# Fitting a nanobody to the helix and strands of a GIY-YIG nuclease

A protein surface that mixes oily and charged groups poses an awkward problem: a binder has to cover the hydrocarbon without cutting nearby polar atoms off from water or a hydrogen-bonding partner. The site considered here, on a GIY-YIG nuclease family protein from Escherichia coli, is such a surface. It spans a helix of mixed character, neighbouring strands and a stretch of loop.

Target sequence: MKQQYLYLVYAVNRHTGNNAIKLGFTTNPSQRLQQLCKRNKHWQYSAMAVFKHPTKNYVKDDEQRIHEHFKRDRISSSYSFSESPTEHYNSYIDVDIFNTLIKLGYEWVNAPIQQQVPQSAMFEWC

The binder is a nanobody of 119 residues.

Starting sequence: QVQLVESGGGLVQAGGSLRLSCAASGITSSINAMGWYRQAPGKERELVAGITIEEGITYYADSVKGRFTISRDNAKNTVYLQMNSLKPEDTAVYYCAALALGGSLREYWGQGTQVTVSS

The two are predicted to dock like this:
Amino acid sequence: MKQQYLYLVYAVNRHTGNNAIKLGFTTNPSQRLQQLCKRNKHWQYSAMAVFKHPTKNYVKDDEQRIHEHFKRDRISSSYSFSESPTEHYNSYIDVDIFNTLIKLGYEWVNAPIQQQVPQSAMFEWC
Amino acid sequence: QVQLVESGGGLVQAGGSLRLSCAASGITSSINAMGWYRQAPGKERELVAGITIEEGITYYADSVKGRFTISRDNAKNTVYLQMNSLKPEDTAVYYCAALALGGSLREYWGQGTQVTVSS
Repeated sequence: MKQQYLYLVYAVNRHTGNNAIKLGFTTNPSQRLQQLCKRNKHWQYSAMAVFKHPTKNYVKDDEQRIHEHFKRDRISSSYSFSESPTEHYNSYIDVDIFNTLIKLGYEWVNAPIQQQVPQSAMFEWC
Repeated sequence: QVQLVESGGGLVQAGGSLRLSCAASGITSSINAMGWYRQAPGKERELVAGITIEEGITYYADSVKGRFTISRDNAKNTVYLQMNSLKPEDTAVYYCAALALGGSLREYWGQGTQVTVSS
């Protein structure tokens, strides 16, 4: 089984200018960011933080538990126009989600995405 | 803006010790974690050790557990890496890093400091 990672990615709503974050999992963080940028007309994504668990290769269950824990902080459905409105949160809880990841034993790591990301990628990935 | 400055690298014989320091300056109140990464020639950069600022939780790569200790001085926004029982495979450039959150994500990296462990 390939190593799975959890990620946080920042988003700006293209219609309202509102800030959000998305929590997800992937086996390939750089490919996931490219997919998000290409497929979503409503959100502009940038700045991804990637997390690895030192002893778990399968992390989808932890992602689901975190989504359930923060469900009250999800973006209102009345302002969600695309797929996966339940995966976007108000950006102000980014620290709380980060702390939860660390408490679950995840380690903040830099994804090996250097071939597909410009040197200024922290602000303008898409 | 945050600036990170590493110090304490050098040449040491196997079995010896070194202590690395990383001083953070600038707007440091948004830093949520700091850590050390290393990169040997021809290898990918890897996590060595990290510490969370708010909760003080430490974590280590398996290859350094029991030999390296990360710590911090809250008053000075400085983190340390105490490296004991050094091995030739610990030879690398060591980078300090900081992760800042709070409505955006920023990663800050130091310039790196060389650690060379001779047998």

Every structure and outcome described here comes from computational prediction, not from measurement. Residues are numbered sequentially along each chain, with no antibody numbering scheme.

In the starting model, the binder's CDR1 and CDR2 lie against the target helix that runs from D94 to K103. CDR3 touches that helix too, along with the target's strand residues Y10 and A49 and its loop residue W108. Each mutant is built on the current lead, the best design so far, and compared with it.

## L105A

The binder's L105, in CDR3, rests on the target's Y10, A47 and A49. Trimming it to alanine is predicted to be harmful, and the mutant has no dependable docked structure. A lone methyl group probably cannot reach across the nonpolar patch that leucine covers.

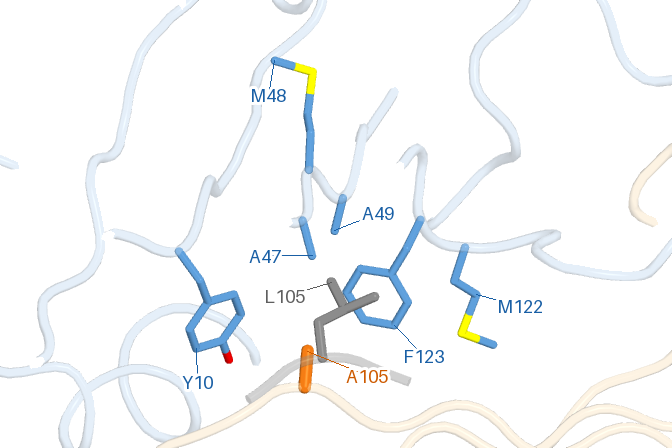
L105A beside target Y10, A47 and A49, with the old side chain in gray, the new one in orange and target residues in blue. Only one of the repeated predictions is pictured each time, with dashes for its possible hydrogen bonds; some don't hold up in repeat predictions, and the text doesn't count them.

## L101G/G103M/L105I

Three CDR3 residues change together. L101 lies against the target's D94, V95 and F98, G103 makes a backbone hydrogen bond to D94, and L105 covers the patch around Y10.

The combination is predicted to be very harmful, leaving the binder's placement uncertain. It removes one leucine side chain, reshapes another and replaces a flexible glycine. Any of these could unsettle the loop.

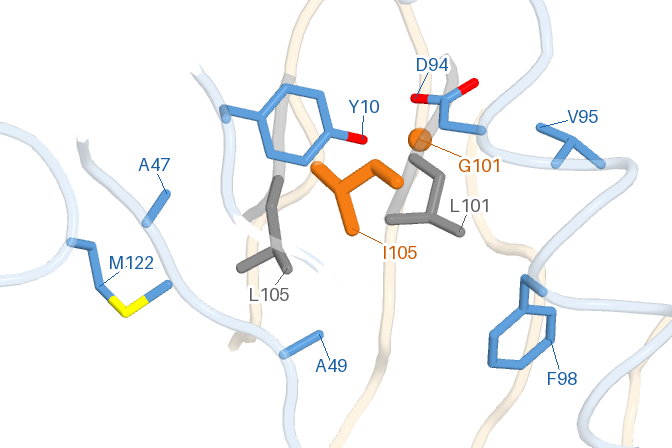
L105I and L101G near target Y10, A49, V95 and F98, with the mutant laid onto the earlier design's pose.

## L105R

The leucine touching target Y10, A47 and A49 now becomes arginine. The prediction is that this does great harm, and no reliable complex emerges. Arginine is long enough to reach the patch, but its charge would probably lose water there without finding an acidic partner.

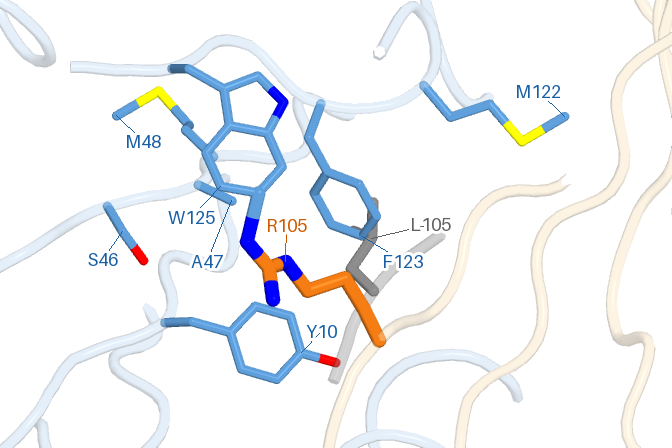
L105R with target Y10, A47, M48 and F123.

## E55D/I57L/L99Y

In CDR2, E55 forms a salt bridge with target K103, and I57 leans on target I102. In CDR3, L99 sits against the target's F98 and W108.

Together these mutations are predicted to be strongly harmful. With no trustworthy pose to inspect, a shorter acid, a differently branched hydrocarbon and a bulky new ring all remain possible causes.

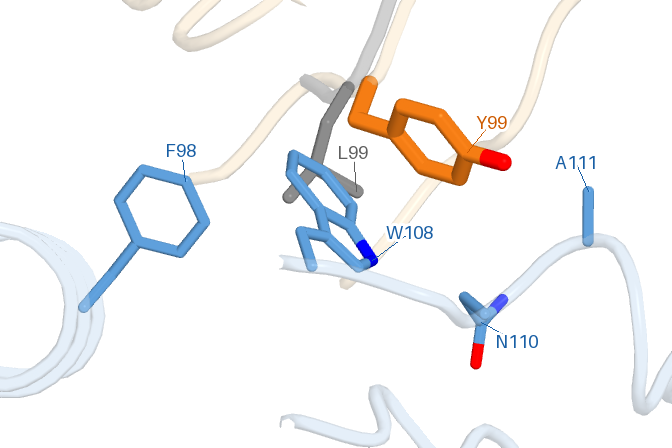
L99Y beside target F98 and W108.

## G103Y

The binder's G103 has no side chain and hydrogen bonds to target D94 through its backbone. Tyrosine here is predicted to be harmful.

The new ring reaches target N19, and binder E55 picks up contact with target N99. However, the backbone bond to D94 disappears, and binder A97 loses touch with target W108. Glycine may permit a loop shape that a large residue disturbs.

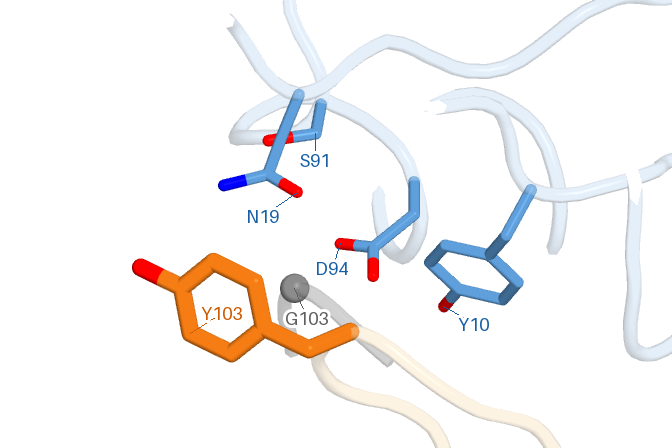
G103Y with target Y10, N19, S91 and D94.

## L101V

The binder's L101 spans D94, V95 and F98 on the target helix. Valine, one carbon smaller, is predicted to be a harmful substitute, and its complex cannot be modelled with confidence. It is still hydrophobic, but it branches right beside the backbone and probably lacks the shape and reach to fit this face of the helix.

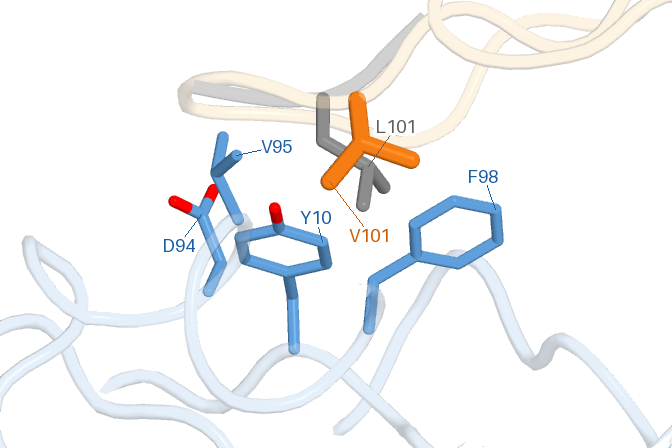
L101V next to target D94, V95 and F98.

## L99Q

The binder's L99 contacts two aromatic residues of the target, F98 and W108. Glutamine is of broadly similar size, yet the swap is predicted to be highly harmful, with no well-defined binding mode. The likely trouble is its amide, which needs hydrogen bonds that these rings are poorly placed to supply.

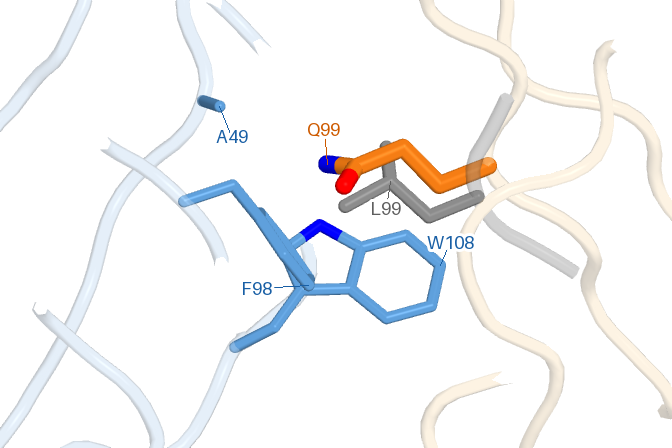
L99Q with target A49, F98 and W108.

## A33W

In CDR1, the small A33 touches only target F98. Replacing it with tryptophan is predicted to be helpful, and this mutant becomes the current lead.

W33 keeps F98 and also reaches the target's I102 and W108, spanning helix and loop with one side chain. Elsewhere, binder Y59 gains a hydrogen bond to target E107, while binder A97 gives up its contact with W108. The broad indole appears to fill a hydrophobic space that alanine leaves mostly empty.

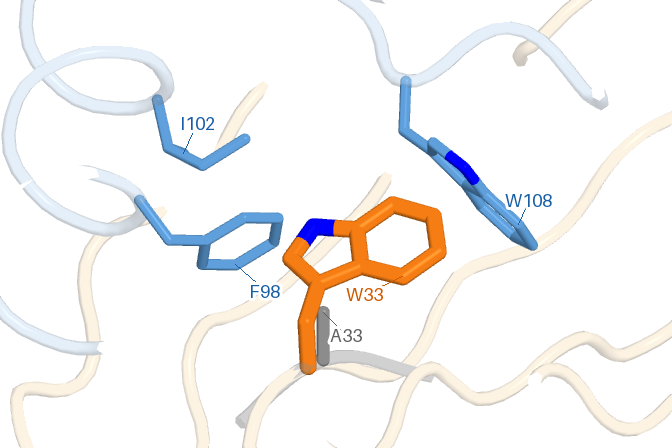
A33W among target F98, I102 and W108.

## I57H

In the current lead, binder I57 lies along the target's I102 and K103. Histidine in its place is predicted to do considerable harm.

H57 still meets K103 but loses I102, and a new contact between binder E55 and target N99 does not make up the difference. A flat, polar ring is probably a poorer match than isoleucine for the hydrocarbon on this part of the helix.

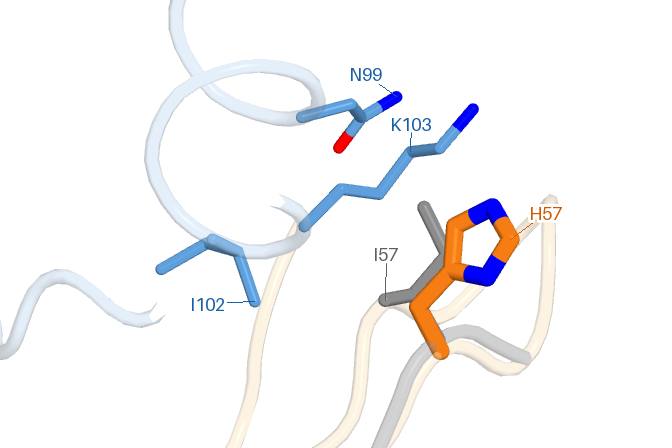
H57 replacing I57 near target N99, I102 and K103.

## L101I

Here the leucine against target D94, V95 and F98 is exchanged for its isomer. The mutation is predicted to be harmful.

I101 touches the same three residues, so the contacts do not explain the result. Isoleucine does share valine's branch next to the backbone, which suggests that this position is sensitive to shape as well as size.

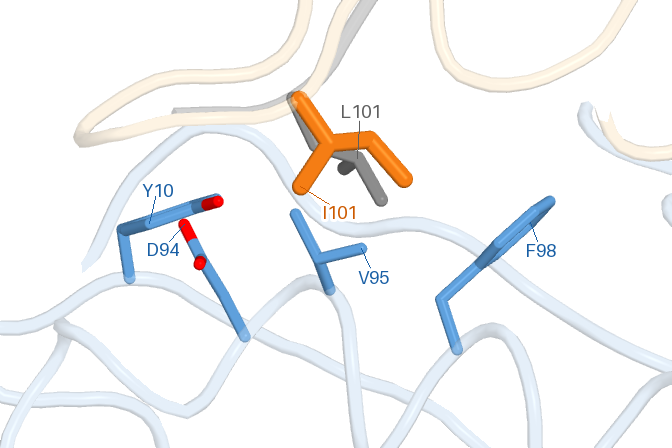
L101I with target Y10, D94, V95 and F98.

## N32V/E55Q/I57Y

In the current lead, binder N32 touches target V95, E55 hydrogen bonds to target N99, and I57 contacts target I102 and K103. Changing all three is predicted to be harmful.

The binder shifts on the target. V32 meets F98, Q55 keeps the bond to N99, and Y57 retains only I102. New contacts appear with the target's Q114, S120 and M122, but binder W33 loses F98 and I102, and binder Y37 loses its bond to the backbone of target W108. Trading central contacts for outlying ones may be the cost, though no single mutation can be blamed.

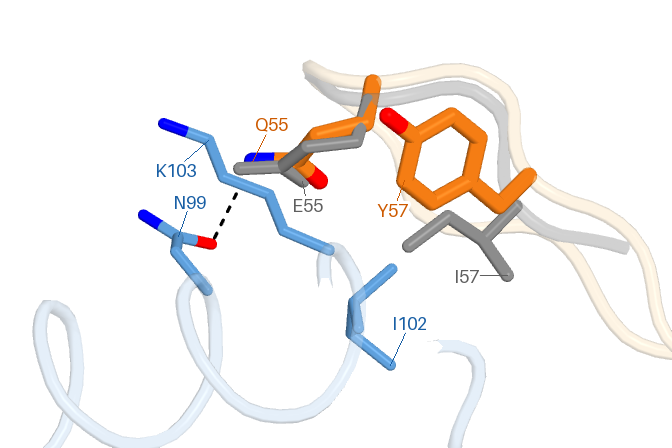
I57Y and E55Q near target N99, I102 and K103, with the old binder laid onto the new pose.

## L105F

Phenylalanine now replaces the binder leucine that covers target Y10, A47 and A49. This is predicted to be helpful, and F105 joins W33 in the current lead.

The ring keeps all three contacts and adds the target's L8 and M48. The loop's backbone bonds rearrange: binder G102 gains one to Y10, while G103 and S104 lose theirs to D94 and Y10. Binder I57 also meets target N99. Given the alanine and arginine results, the patch seems to favor an uncharged side chain that covers somewhat more than leucine does.

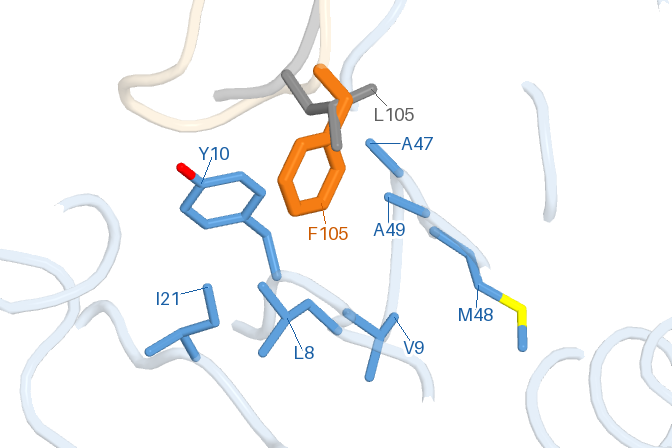
L105F against target L8, Y10, A47, M48 and A49.

## M34R/E55D/F105L

Binder M34 has no consistent contact with the target, E55 touches and hydrogen bonds to target N99, and F105 covers the patch from L8 to A49. The predicted effect of mutating them together is very harmful.

R34 likewise makes no consistent contact, and D55 forms a salt bridge with target K103. L105 lets go of L8 and M48, and the earlier backbone bonds of G103 and S104 return. Undoing the phenylalanine plausibly contributes. Position 34 also usually points into a nanobody's core, where a charge would be costly, but these effects cannot be separated.

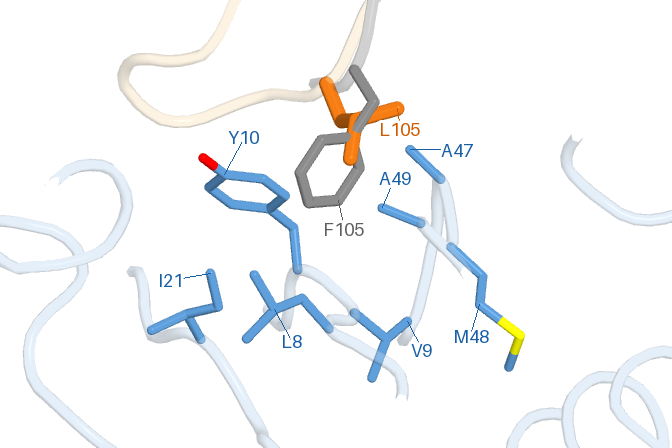
F105L with target L8, Y10, A47, M48 and A49.

## Y59H/S104L/E107A

The binder's Y59, in CDR2, contacts target G105 and E107 and hydrogen bonds to the latter. In CDR3, S104 only grazes target Y10 and A47, and the binder's own E107 lies against target W108. This set is predicted to be helpful, and all three mutations are carried forward.

H59 preserves the tyrosine's interactions. L104 reaches the target's F123 and W125, and A107 touches both W108 and P112. The pose shifts, bringing framework residue Y37 onto target A111, while R45 bonds to the A111 backbone and contacts I113. Binder F105 slips off A47 and M48 and now touches F123.

Adding hydrocarbon near aromatic rings and removing a charge near tryptophan both make chemical sense. Since neither is tested alone, the credit belongs to the set.

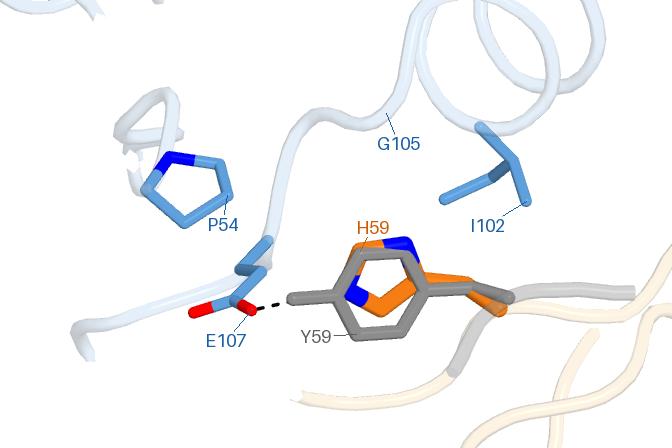
Y59H near target I102, G105 and E107.

## L99R/L101A/F105Y

These mutations replace three hydrophobic CDR3 residues. L99 contacts target F98 and W108, L101 contacts D94, V95 and F98, and F105 contacts L8, Y10, A49 and F123. The mutant is predicted to be severely harmed.

R99 stays against both rings and adds a salt bridge to D94, but A101 hardly reaches the helix. Y105 moves toward the target's I21, A47 and D94, keeping only Y10 of its former partners. Binder G102 also loses its bond to Y10. One new ion pair apparently cannot repay so much disrupted packing.

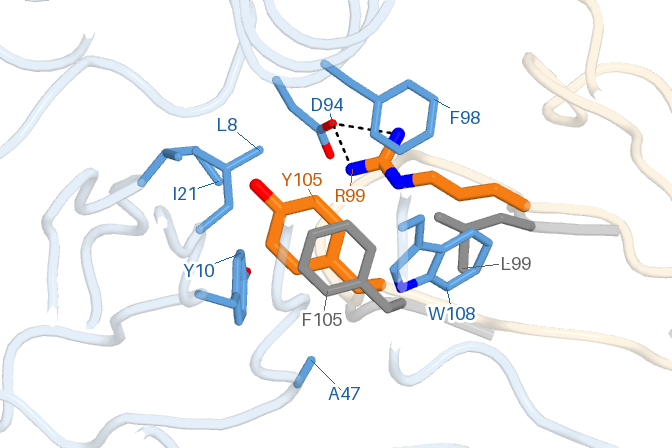
F105Y and L99R with target L8, Y10, D94, F98 and W108.

## F105W

The binder's F105, seated on target L8, Y10, A49 and F123, is enlarged to tryptophan. The larger ring is predicted to be very harmful.

W105 keeps the first three partners and loses F123. Farther away, binder Y37 and R45 lose their interactions with target A111, and E55 loses its packing against target N99. The indole is probably too bulky for this spot and nudges the rest of the binder out of position.

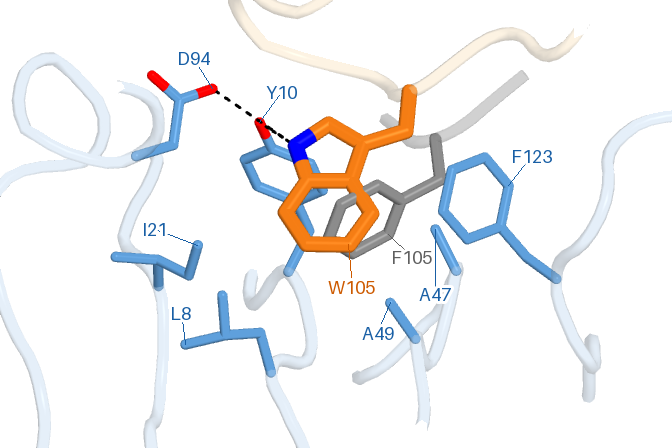
F105W among target L8, Y10, A49 and F123.

## I57D/L101Y/G103R

In the current lead, binder I57 contacts target N99 and K103, L101 contacts D94, V95 and F98, and G103 only brushes Y10, D94 and W125. Great harm is predicted for this combination, and no convincing pose results.

Aspartate near target K103 and arginine near target D94 might look complementary. However, all three positions already respond badly to single substitutions, so lost packing and an altered loop shape are plausible causes.

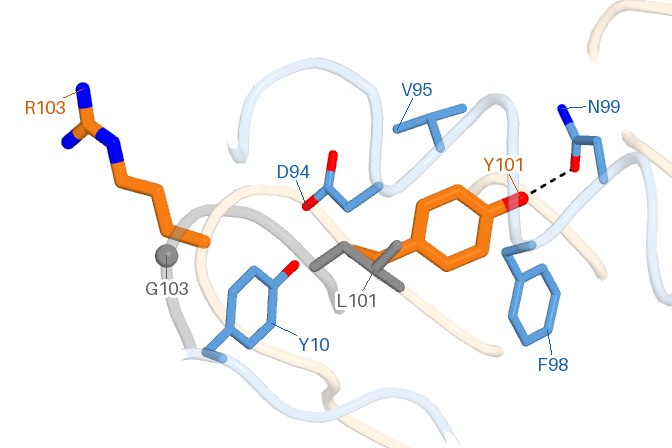
L101Y and G103R near target Y10, D94, V95 and F98.

## The design with A33W/Y59H/S104L/L105F/E107A

The best design overall carries these five mutations. It is predicted to be a large improvement on the start, and its interface is modelled with confidence.

Final sequence: QVQLVESGGGLVQAGGSLRLSCAASGITSSINWMGWYRQAPGKERELVAGITIEEGITHYADSVKGRFTISRDNAKNTVYLQMNSLKPEDTAVYYCAALALGGLFRAYWGQGTQVTVSS

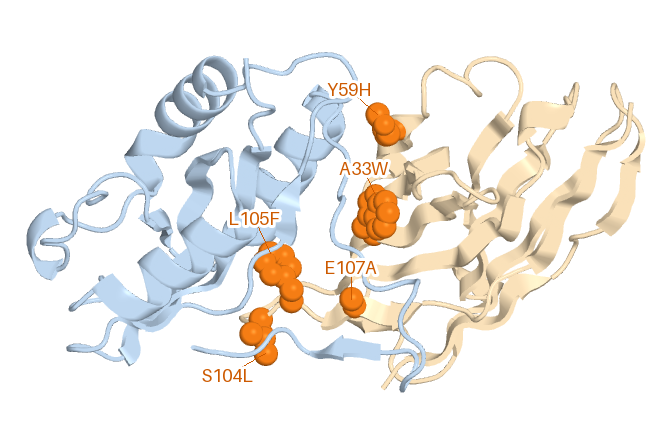
The whole final complex, with the target in pale blue, the binder in pale orange and the side chains that differ from the start as orange spheres.

## What this target wants

The predictions favor close hydrophobic cover over the target's F98, I102 and W108. Tryptophan at binder position 33 spans all three, supported by leucines at 99 and 101, while isoleucine at 57 lies farther along the helix. On the target's strands around L8, Y10 and A49, phenylalanine at binder position 105 is the best fit tried.

Leucine at 104, alanine at 107 and histidine at 59 are favored as a group. In the resulting pose, the framework's Y37, R45, Y95 and W109 engage the target loop running on from W108. Hydrogen bonds complete the interface, from binder E55 to target N99, from H59 to target E107, and from the G102 backbone to target Y10 and D94.

The predictions argue against glutamine at binder position 99, histidine at 57, valine or isoleucine at 101, tyrosine in place of glycine at 103, and alanine, arginine or tryptophan at 105. Mutants that gain a salt bridge while giving up packing also fare poorly, so the modelled preference is for nonpolar side chains matched in size and shape to the surface they cover.